# Designing a minibinder against a phage tail assembly chaperone

A methionine sits on a helix of the target, with greasy binder side chains gathered around it. The target is a phage tail assembly chaperone from Lactobacillaceae, and the binder is a helical protein of 64 residues. Every structure and outcome here comes from computer prediction, with nothing measured at the bench.

Target sequence: MSVKIDVKNMLGTTKKVEVKTTTKNFKKAITFLRDMNHIQLEQMRNEKDSQDIEDSDSITALELNDRNMSSMLAMTDTVTNYIQSTLKLDEAQMEKLDEEHSLDEVMNFAMEIATKVTGSESEQGGEKDTLKV

Starting binder: SRPPETRTERFLREFQEFMEEYKREHGGDDHEAMLEAARRHYRDFGGDPQLLPLLAVLFAQSLL

Modelled complex:
Amino acid sequence: MSVKIDVKNMLGTTKKVEVKTTTKNFKKAITFLRDMNHIQLEQMRNEKDSQDIEDSDSITALELNDRNMSSMLAMTDTVTNYIQSTLKLDEAQMEKLDEEHSLDEVMNFAMEIATKVTGSESEQGGEKDTLKV
Amino acid sequence: SRPPETRTERFLREFQEFMEEYKREHGGDDHEAMLEAARRHYRDFGGDPQLLPLLAVLFAQSLL
Repeated sequence: MSVKIDVKNMLGTTKKVEVKTTTKNFKKAITFLRDMNHIQLEQMRNEKDSQDIEDSDSITALELNDRNMSSMLAMTDTVTNYIQSTLKLDEAQMEKLDEEHSLDEVMNFAMEIATKVTGSESEQGGEKDTLKV
Repeated sequence: SRPPETRTERFLREFQEFMEEYKREHGGDDHEAMLEAARRHYRDFGGDPQLLPLLAVLFAQSLL
């Protein structure tokens, strides 16, 4: 079984990319979402820590800024690596994606892929939604 | 003293309220429309890239 991802807007081609709904691809999608949760938890901790900084403590403020920038880099790498490994894009396709699209567009594309891959898995066997709690 | 709500905590609360209202009004069947609505809410909140991981997690939760 597979899902087809429309790549026209992100890669400028009319072809759809097939992603097989294997356990491997399901695990990649869940790992992507878990990594986003880890990054978000770090950022929320940094916000709480920033509330406690004395105005004169410039070293701690710079350390928190460094952690924030590191989290943003980790987010960017995680999103692009997820897209590339799941759609099996070459370097030229990834360069096109990175140069022509904003981070929020790239994130939304990753969200679409993860949703289709995990949604197809949950729909196997004709399950009814009455068990959702 | 109680700490003030952070910007991230406000986004979390407001996004959850937005998506619950969206599903009550429009249903939860059109995931493409839900994603566009979620994206628009994120931009209206200020479009802070540091909120993108939370947007992804909360949107995924809203589909359940």

That methionine is M111, and binder residues L35, L55, A56 and F59 all touch it. The binder's third helix also lies against target M36, M72, M75 and M107, while its first helix meets target M44, E47 and K48. Each variant is built on, and compared with, the current lead, initially the starting binder.

## Q to T at position 50, L to M at position 52

In the binder's third helix, Q50 touches target Q43 and M72, and L52 nestles among target M75, L103, D104 and M107. Do threonine and methionine here bring a gain, a loss or a wash?

A predicted loss. The variant has no reliable bound position, so there are no new contacts to read. Either replacement could disturb the fit.

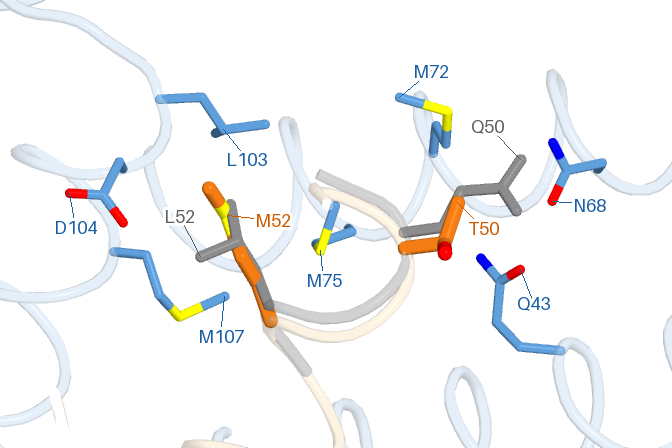
Replacements at positions 50 and 52, with old side chains gray, new ones orange, and target residues including Q43, M72 and M75 blue. Throughout, dashed lines are the polar contacts of just the one model drawn; the text follows the consensus of the predictions, so the two can differ.

## L to V at position 52, L to I at position 64

Binder L52 occupies that largely hydrophobic patch, while the terminal L64 has no lasting target contact. Is the variant with valine and isoleucine worse at binding than the current lead?

Yes, it is predicted to be worse, and its placement is uncertain. Valine may be too short for the patch, though its effect is not isolated.

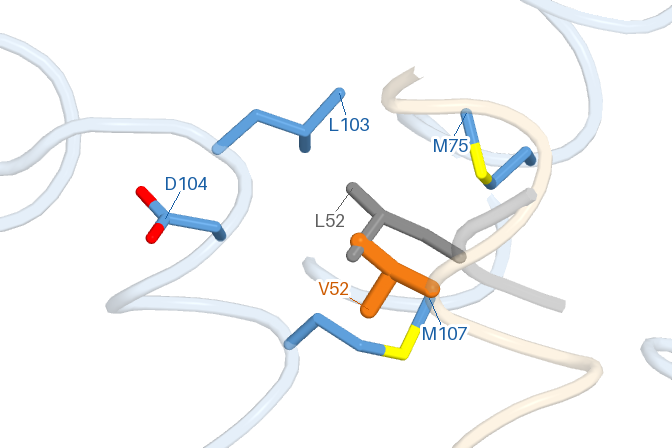
L to V at position 52, overlaid on the earlier pose near target M75, L103, D104 and M107.

## P to S at position 49, A to V at position 60

In the third helix, binder P49 grazes target M72, M75 and L103, and A60 rests against target L33. Do serine and valine leave binding unchanged?

No, computed binding goes down, with no dependable pose. Proline may help start the helix, or valine may crowd a spot suited to alanine.

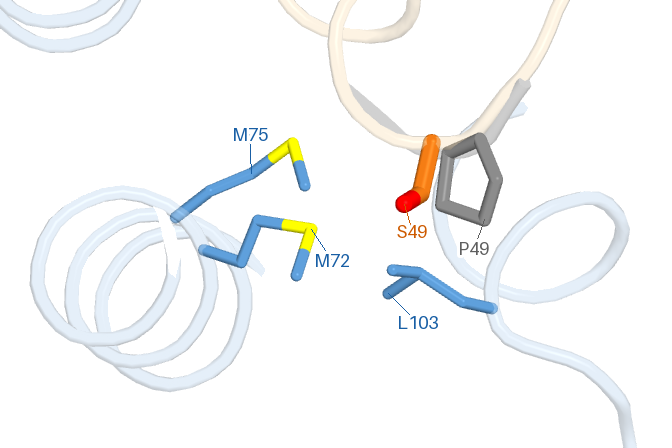
P to S at position 49, near target M72, M75 and L103.

## T to S at position 8, E to D at position 32

T8, in the binder's first helix, touches target M44 and hydrogen bonds to E47. E32, in its second helix, has no regular target partner. Before serine and aspartate go on the order sheet, do they hurt binding?

No, they are predicted to help greatly, and this variant becomes the current lead. S8 keeps threonine's contacts and adds a backbone hydrogen bond to target E47, while D32 sits near the like charge of target E112. Shedding a methyl group may let the first helix settle closer, but neither replacement can take sole credit.

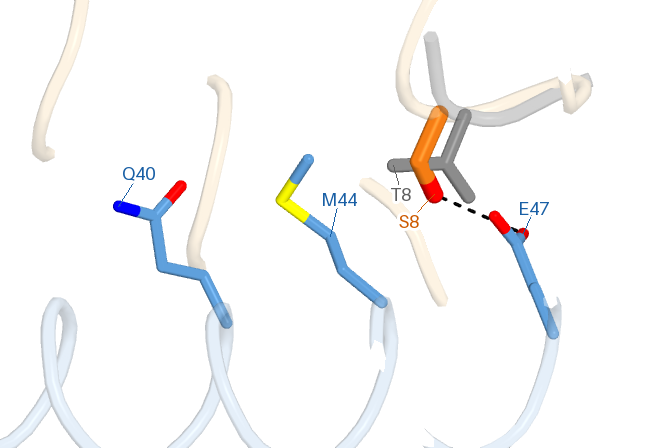
T to S at position 8, near target Q40, M44 and E47.

## S to N at position 8

Binder S8 now lies against target M44 and hydrogen bonds to E47. A quick check on asparagine: gain, loss or wash?

A large predicted loss, with no clear docking. Asparagine can also hydrogen bond, but its longer amide probably misses the geometry available to the hydroxyl of serine or threonine.

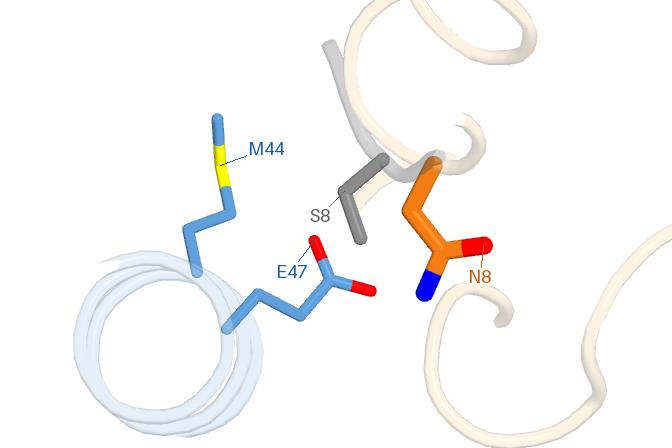
S to N at position 8, overlaid on the earlier pose near target M44 and E47.

## D to N at position 29

D29 lies in a binder loop and makes no consistent target contact. Does the asparagine variant bind worse than the current lead?

Yes, far worse in the prediction, and its pose is unresolved. The contacts do not explain this. Perhaps the negative charge stabilizes the start of the second helix.

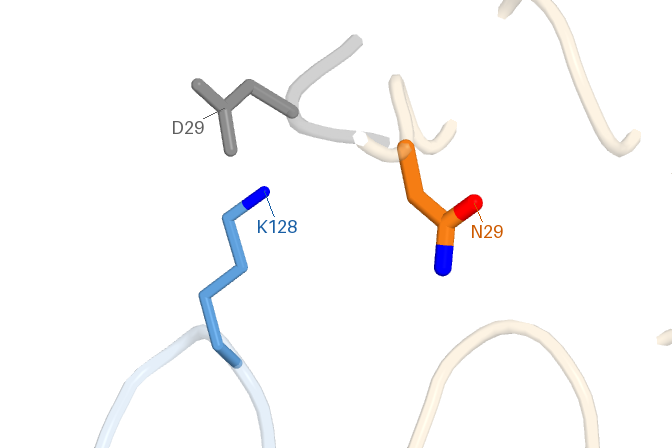
D to N at position 29, overlaid on the earlier pose with target K128.

## L to A at position 55, F to H at position 59

From the binder's third helix, L55 and F59 both press on target M111, and F59 also reaches target T115. Do alanine and histidine leave binding as it is?

No, modelled binding falls sharply, and no trustworthy complex emerges. One replacement is smaller and the other more polar, so together they probably strip hydrophobic cover from the methionine.

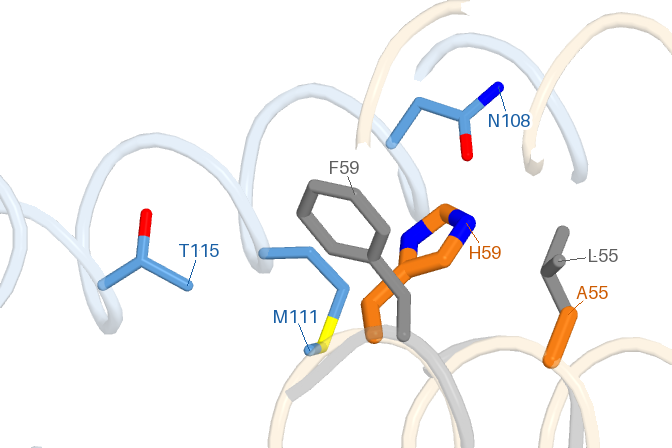
Replacements at positions 55 and 59, near target N108, M111 and T115.

## R to Y at position 39, F to L at position 59

R39, in the binder's second helix, leans on target N108, while binder F59 covers target M111 and T115. Before anyone orders tyrosine and leucine here, does binding suffer?

Yes, it is expected to suffer badly, and the binder's position becomes uncertain. A rigid ring may fit poorly at position 39, or leucine may cover too little at 59.

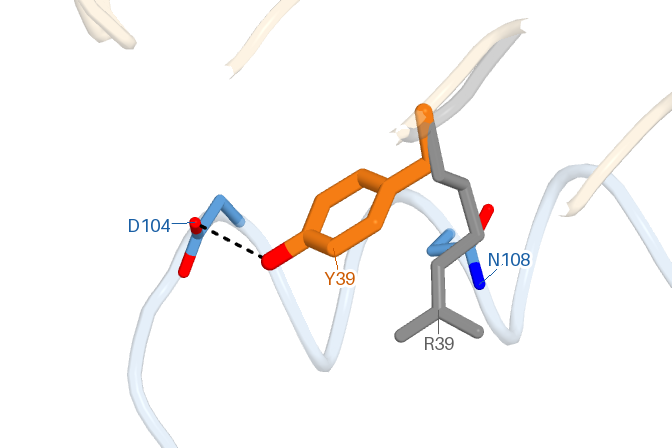
R to Y at position 39, near target D104 and N108.

## L to F at position 52, F to Y at position 59

Binder L52 sits in the patch around target M75 and M107, and F59 meets target M111 and T115. Are phenylalanine and tyrosine, respectively, a gain, a loss or a wash?

A large computed loss, without a credible pose. The ring may overfill the patch, or tyrosine's hydroxyl may lack a partner.

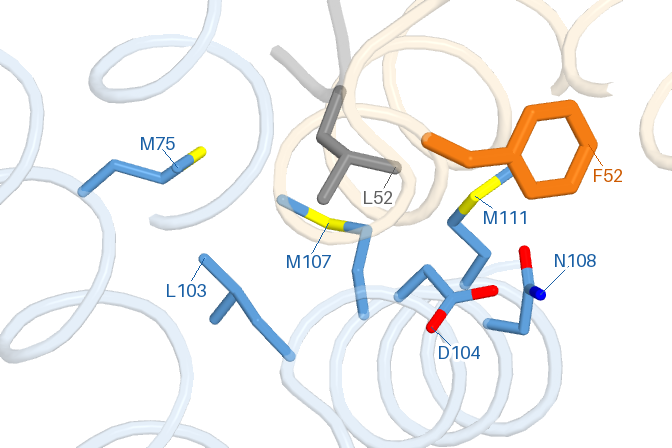
L to F at position 52, overlaid on the earlier pose near target M75, L103, M107 and M111.

## T to Y at position 6, L to Q at position 64

T6, in the binder's opening loop, hydrogen bonds to target E47 and touches both E47 and K48. Binder L64 still has no stable contact. Is the variant with tyrosine and glutamine worse than the current lead?

Yes, it is predicted to be much worse, with no settled placement. Tyrosine may hold its hydroxyl too far out for target E47, although glutamine could also contribute.

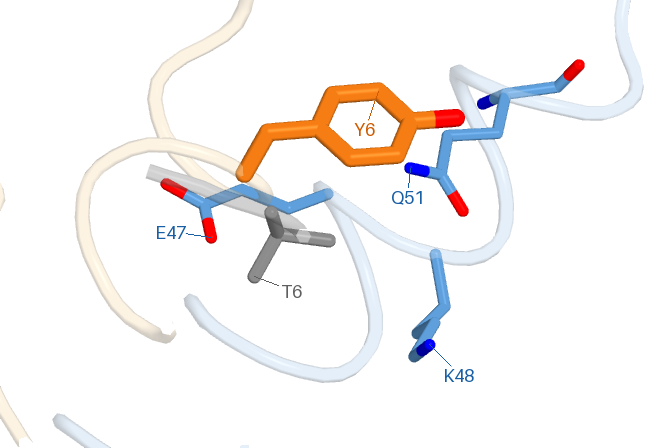
T to Y at position 6, overlaid on the earlier pose near target E47, K48 and Q51.

## H to T at position 31, L to Y at position 55

H31, in the binder's second helix, only brushes target T115, and binder L55 rests on target M111. Do threonine and tyrosine leave binding unchanged?

No, predicted binding goes up, and both replacements enter the current lead. T31 touches target E121. Y55 lies against target M111 and N108 and hydrogen bonds to the latter. A ring tipped with a hydroxyl plausibly suits this border between greasy and polar surface, though threonine may share the credit.

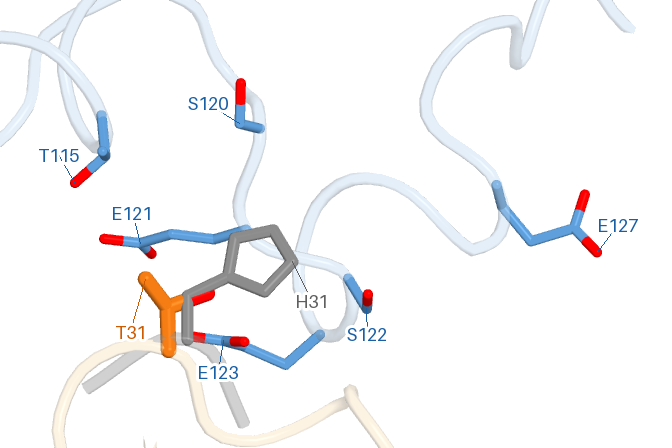
H to T at position 31, near target T115, S120 and E121.

## R to S at position 39

In the current lead, R39 forms a salt bridge with target E105 and touches N108. Before serine goes on the order sheet, does it hurt binding?

No, it helps in the model and is carried forward. S39 gives up the salt bridge and hydrogen bonds to target N108. Elsewhere, binder T31 gains contact with target T115 as binder F59 loses it, and binder L54 reaches target M44. The smaller side chain may let the helices reseat.

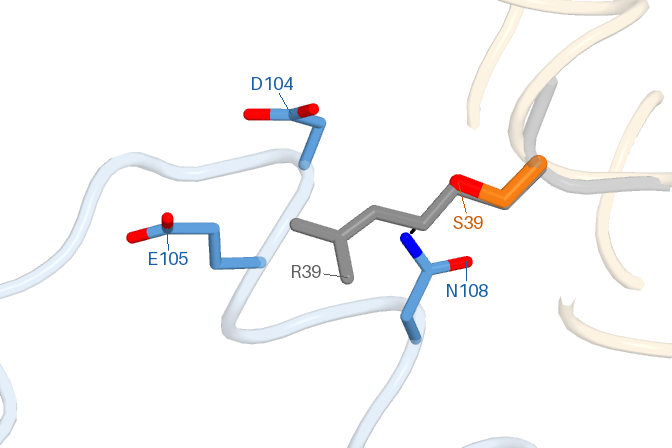
R to S at position 39, near target D104, E105 and N108.

## Q to A at position 50

Q50, early in the binder's third helix, lies against target M72. Is alanine a gain, a loss or a wash?

A large predicted loss. A50 only skims target Q43 and M72, which suggests that glutamine's length supplies useful packing despite its polar tip.

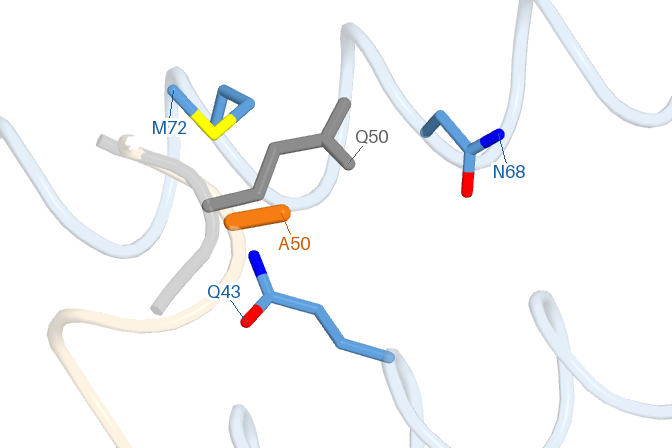
Q to A at position 50, near target Q43, N68 and M72.

## E to P at position 9

E9, in the binder's first helix, makes a salt bridge with target K48. Does the proline variant bind worse than the current lead?

Yes, computed binding is far worse, and no reliable pose remains. Proline has neither the charge nor a backbone amide hydrogen, so it may both break the pairing and distort the helix.

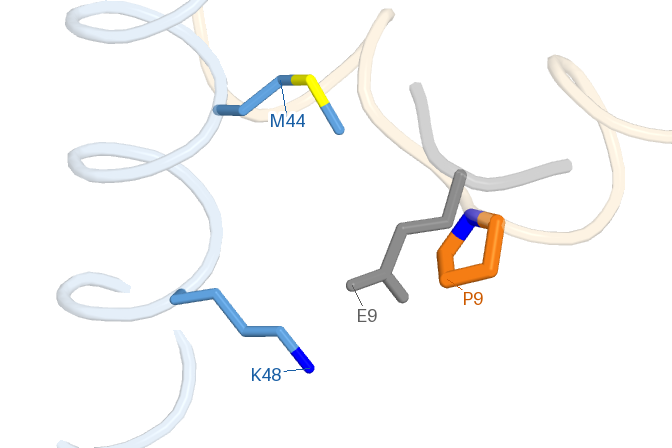
E to P at position 9, overlaid on the earlier pose near target M44 and K48.

## R to V at position 43

R43, in the binder's second helix, forms a salt bridge with target D104. Does valine leave binding unchanged?

No, predicted binding drops steeply, and the docking is in doubt. Losing the charge pair is a likely cause, and valine's weaker preference for helices may add to it.

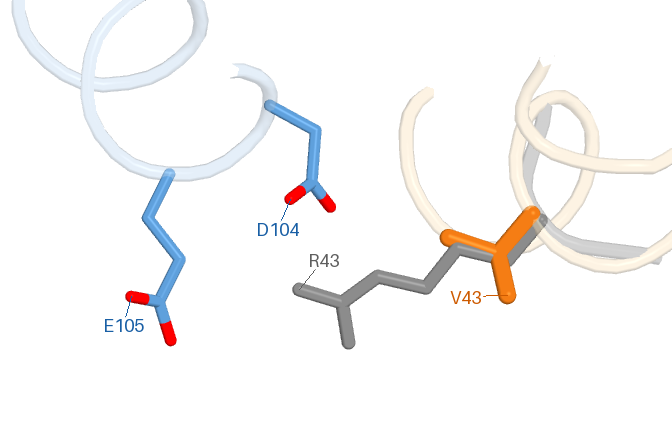
R to V at position 43, overlaid on the earlier pose near target D104 and E105.

## P to H at position 4, L to K at position 52

P4, in the binder's opening loop, makes a backbone hydrogen bond to target Q51, and binder L52 contacts target M75, L103, D104 and M107. Before histidine and lysine are ordered, do they hurt binding?

Yes, modelled binding suffers greatly, with no convincing placement. Burying lysine's charge may cost more than target D104 can repay, and losing proline may loosen the loop.

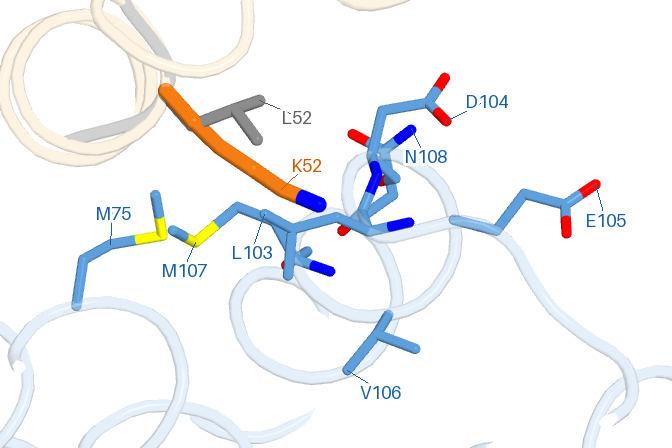
L to K at position 52, overlaid on the earlier pose near target M75, L103, D104 and M107.

## The design and its interface

The best design carries T to S at position 8, H to T at position 31, E to D at position 32, R to S at position 39 and L to Y at position 55. It is predicted to bind far better than the start, with a confidently modelled interface in which D32, still near target E112, forms a salt bridge with target K116.

Final binder: SRPPETRSERFLREFQEFMEEYKREHGGDDTDAMLEAASRHYRDFGGDPQLLPLYAVLFAQSLL

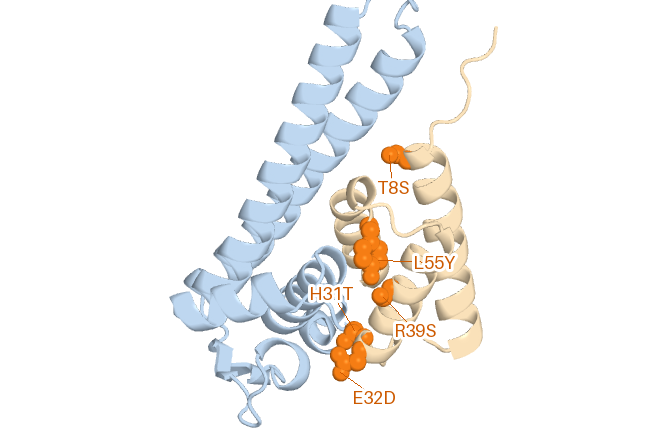
The whole final complex, with the target pale blue, the binder pale orange and side chains that differ from the start as orange spheres.

What does this target want from a binder? The predictions favor a largely hydrophobic third helix laid across the target's methionines, with L52 among target M75, L103 and M107, P53 and V57 against target M36, and Y55 and F59 on target M111. Every variant that replaces L52 or F59 fares worse, although each also carries another replacement. Binder position 50 prefers glutamine's reach to alanine.

Around that core, the predictions favor small hydroxyl side chains, with S8 facing target E47 and S39 facing target N108, and complementary charges, with E9 facing target K48 and R43 facing target D104. They argue against asparagine at binder positions 8 and 29, proline at 9 and valine at 43. Each salt bridge needs judging in its own setting, since position 39 does better in the model with serine than with an arginine that forms one.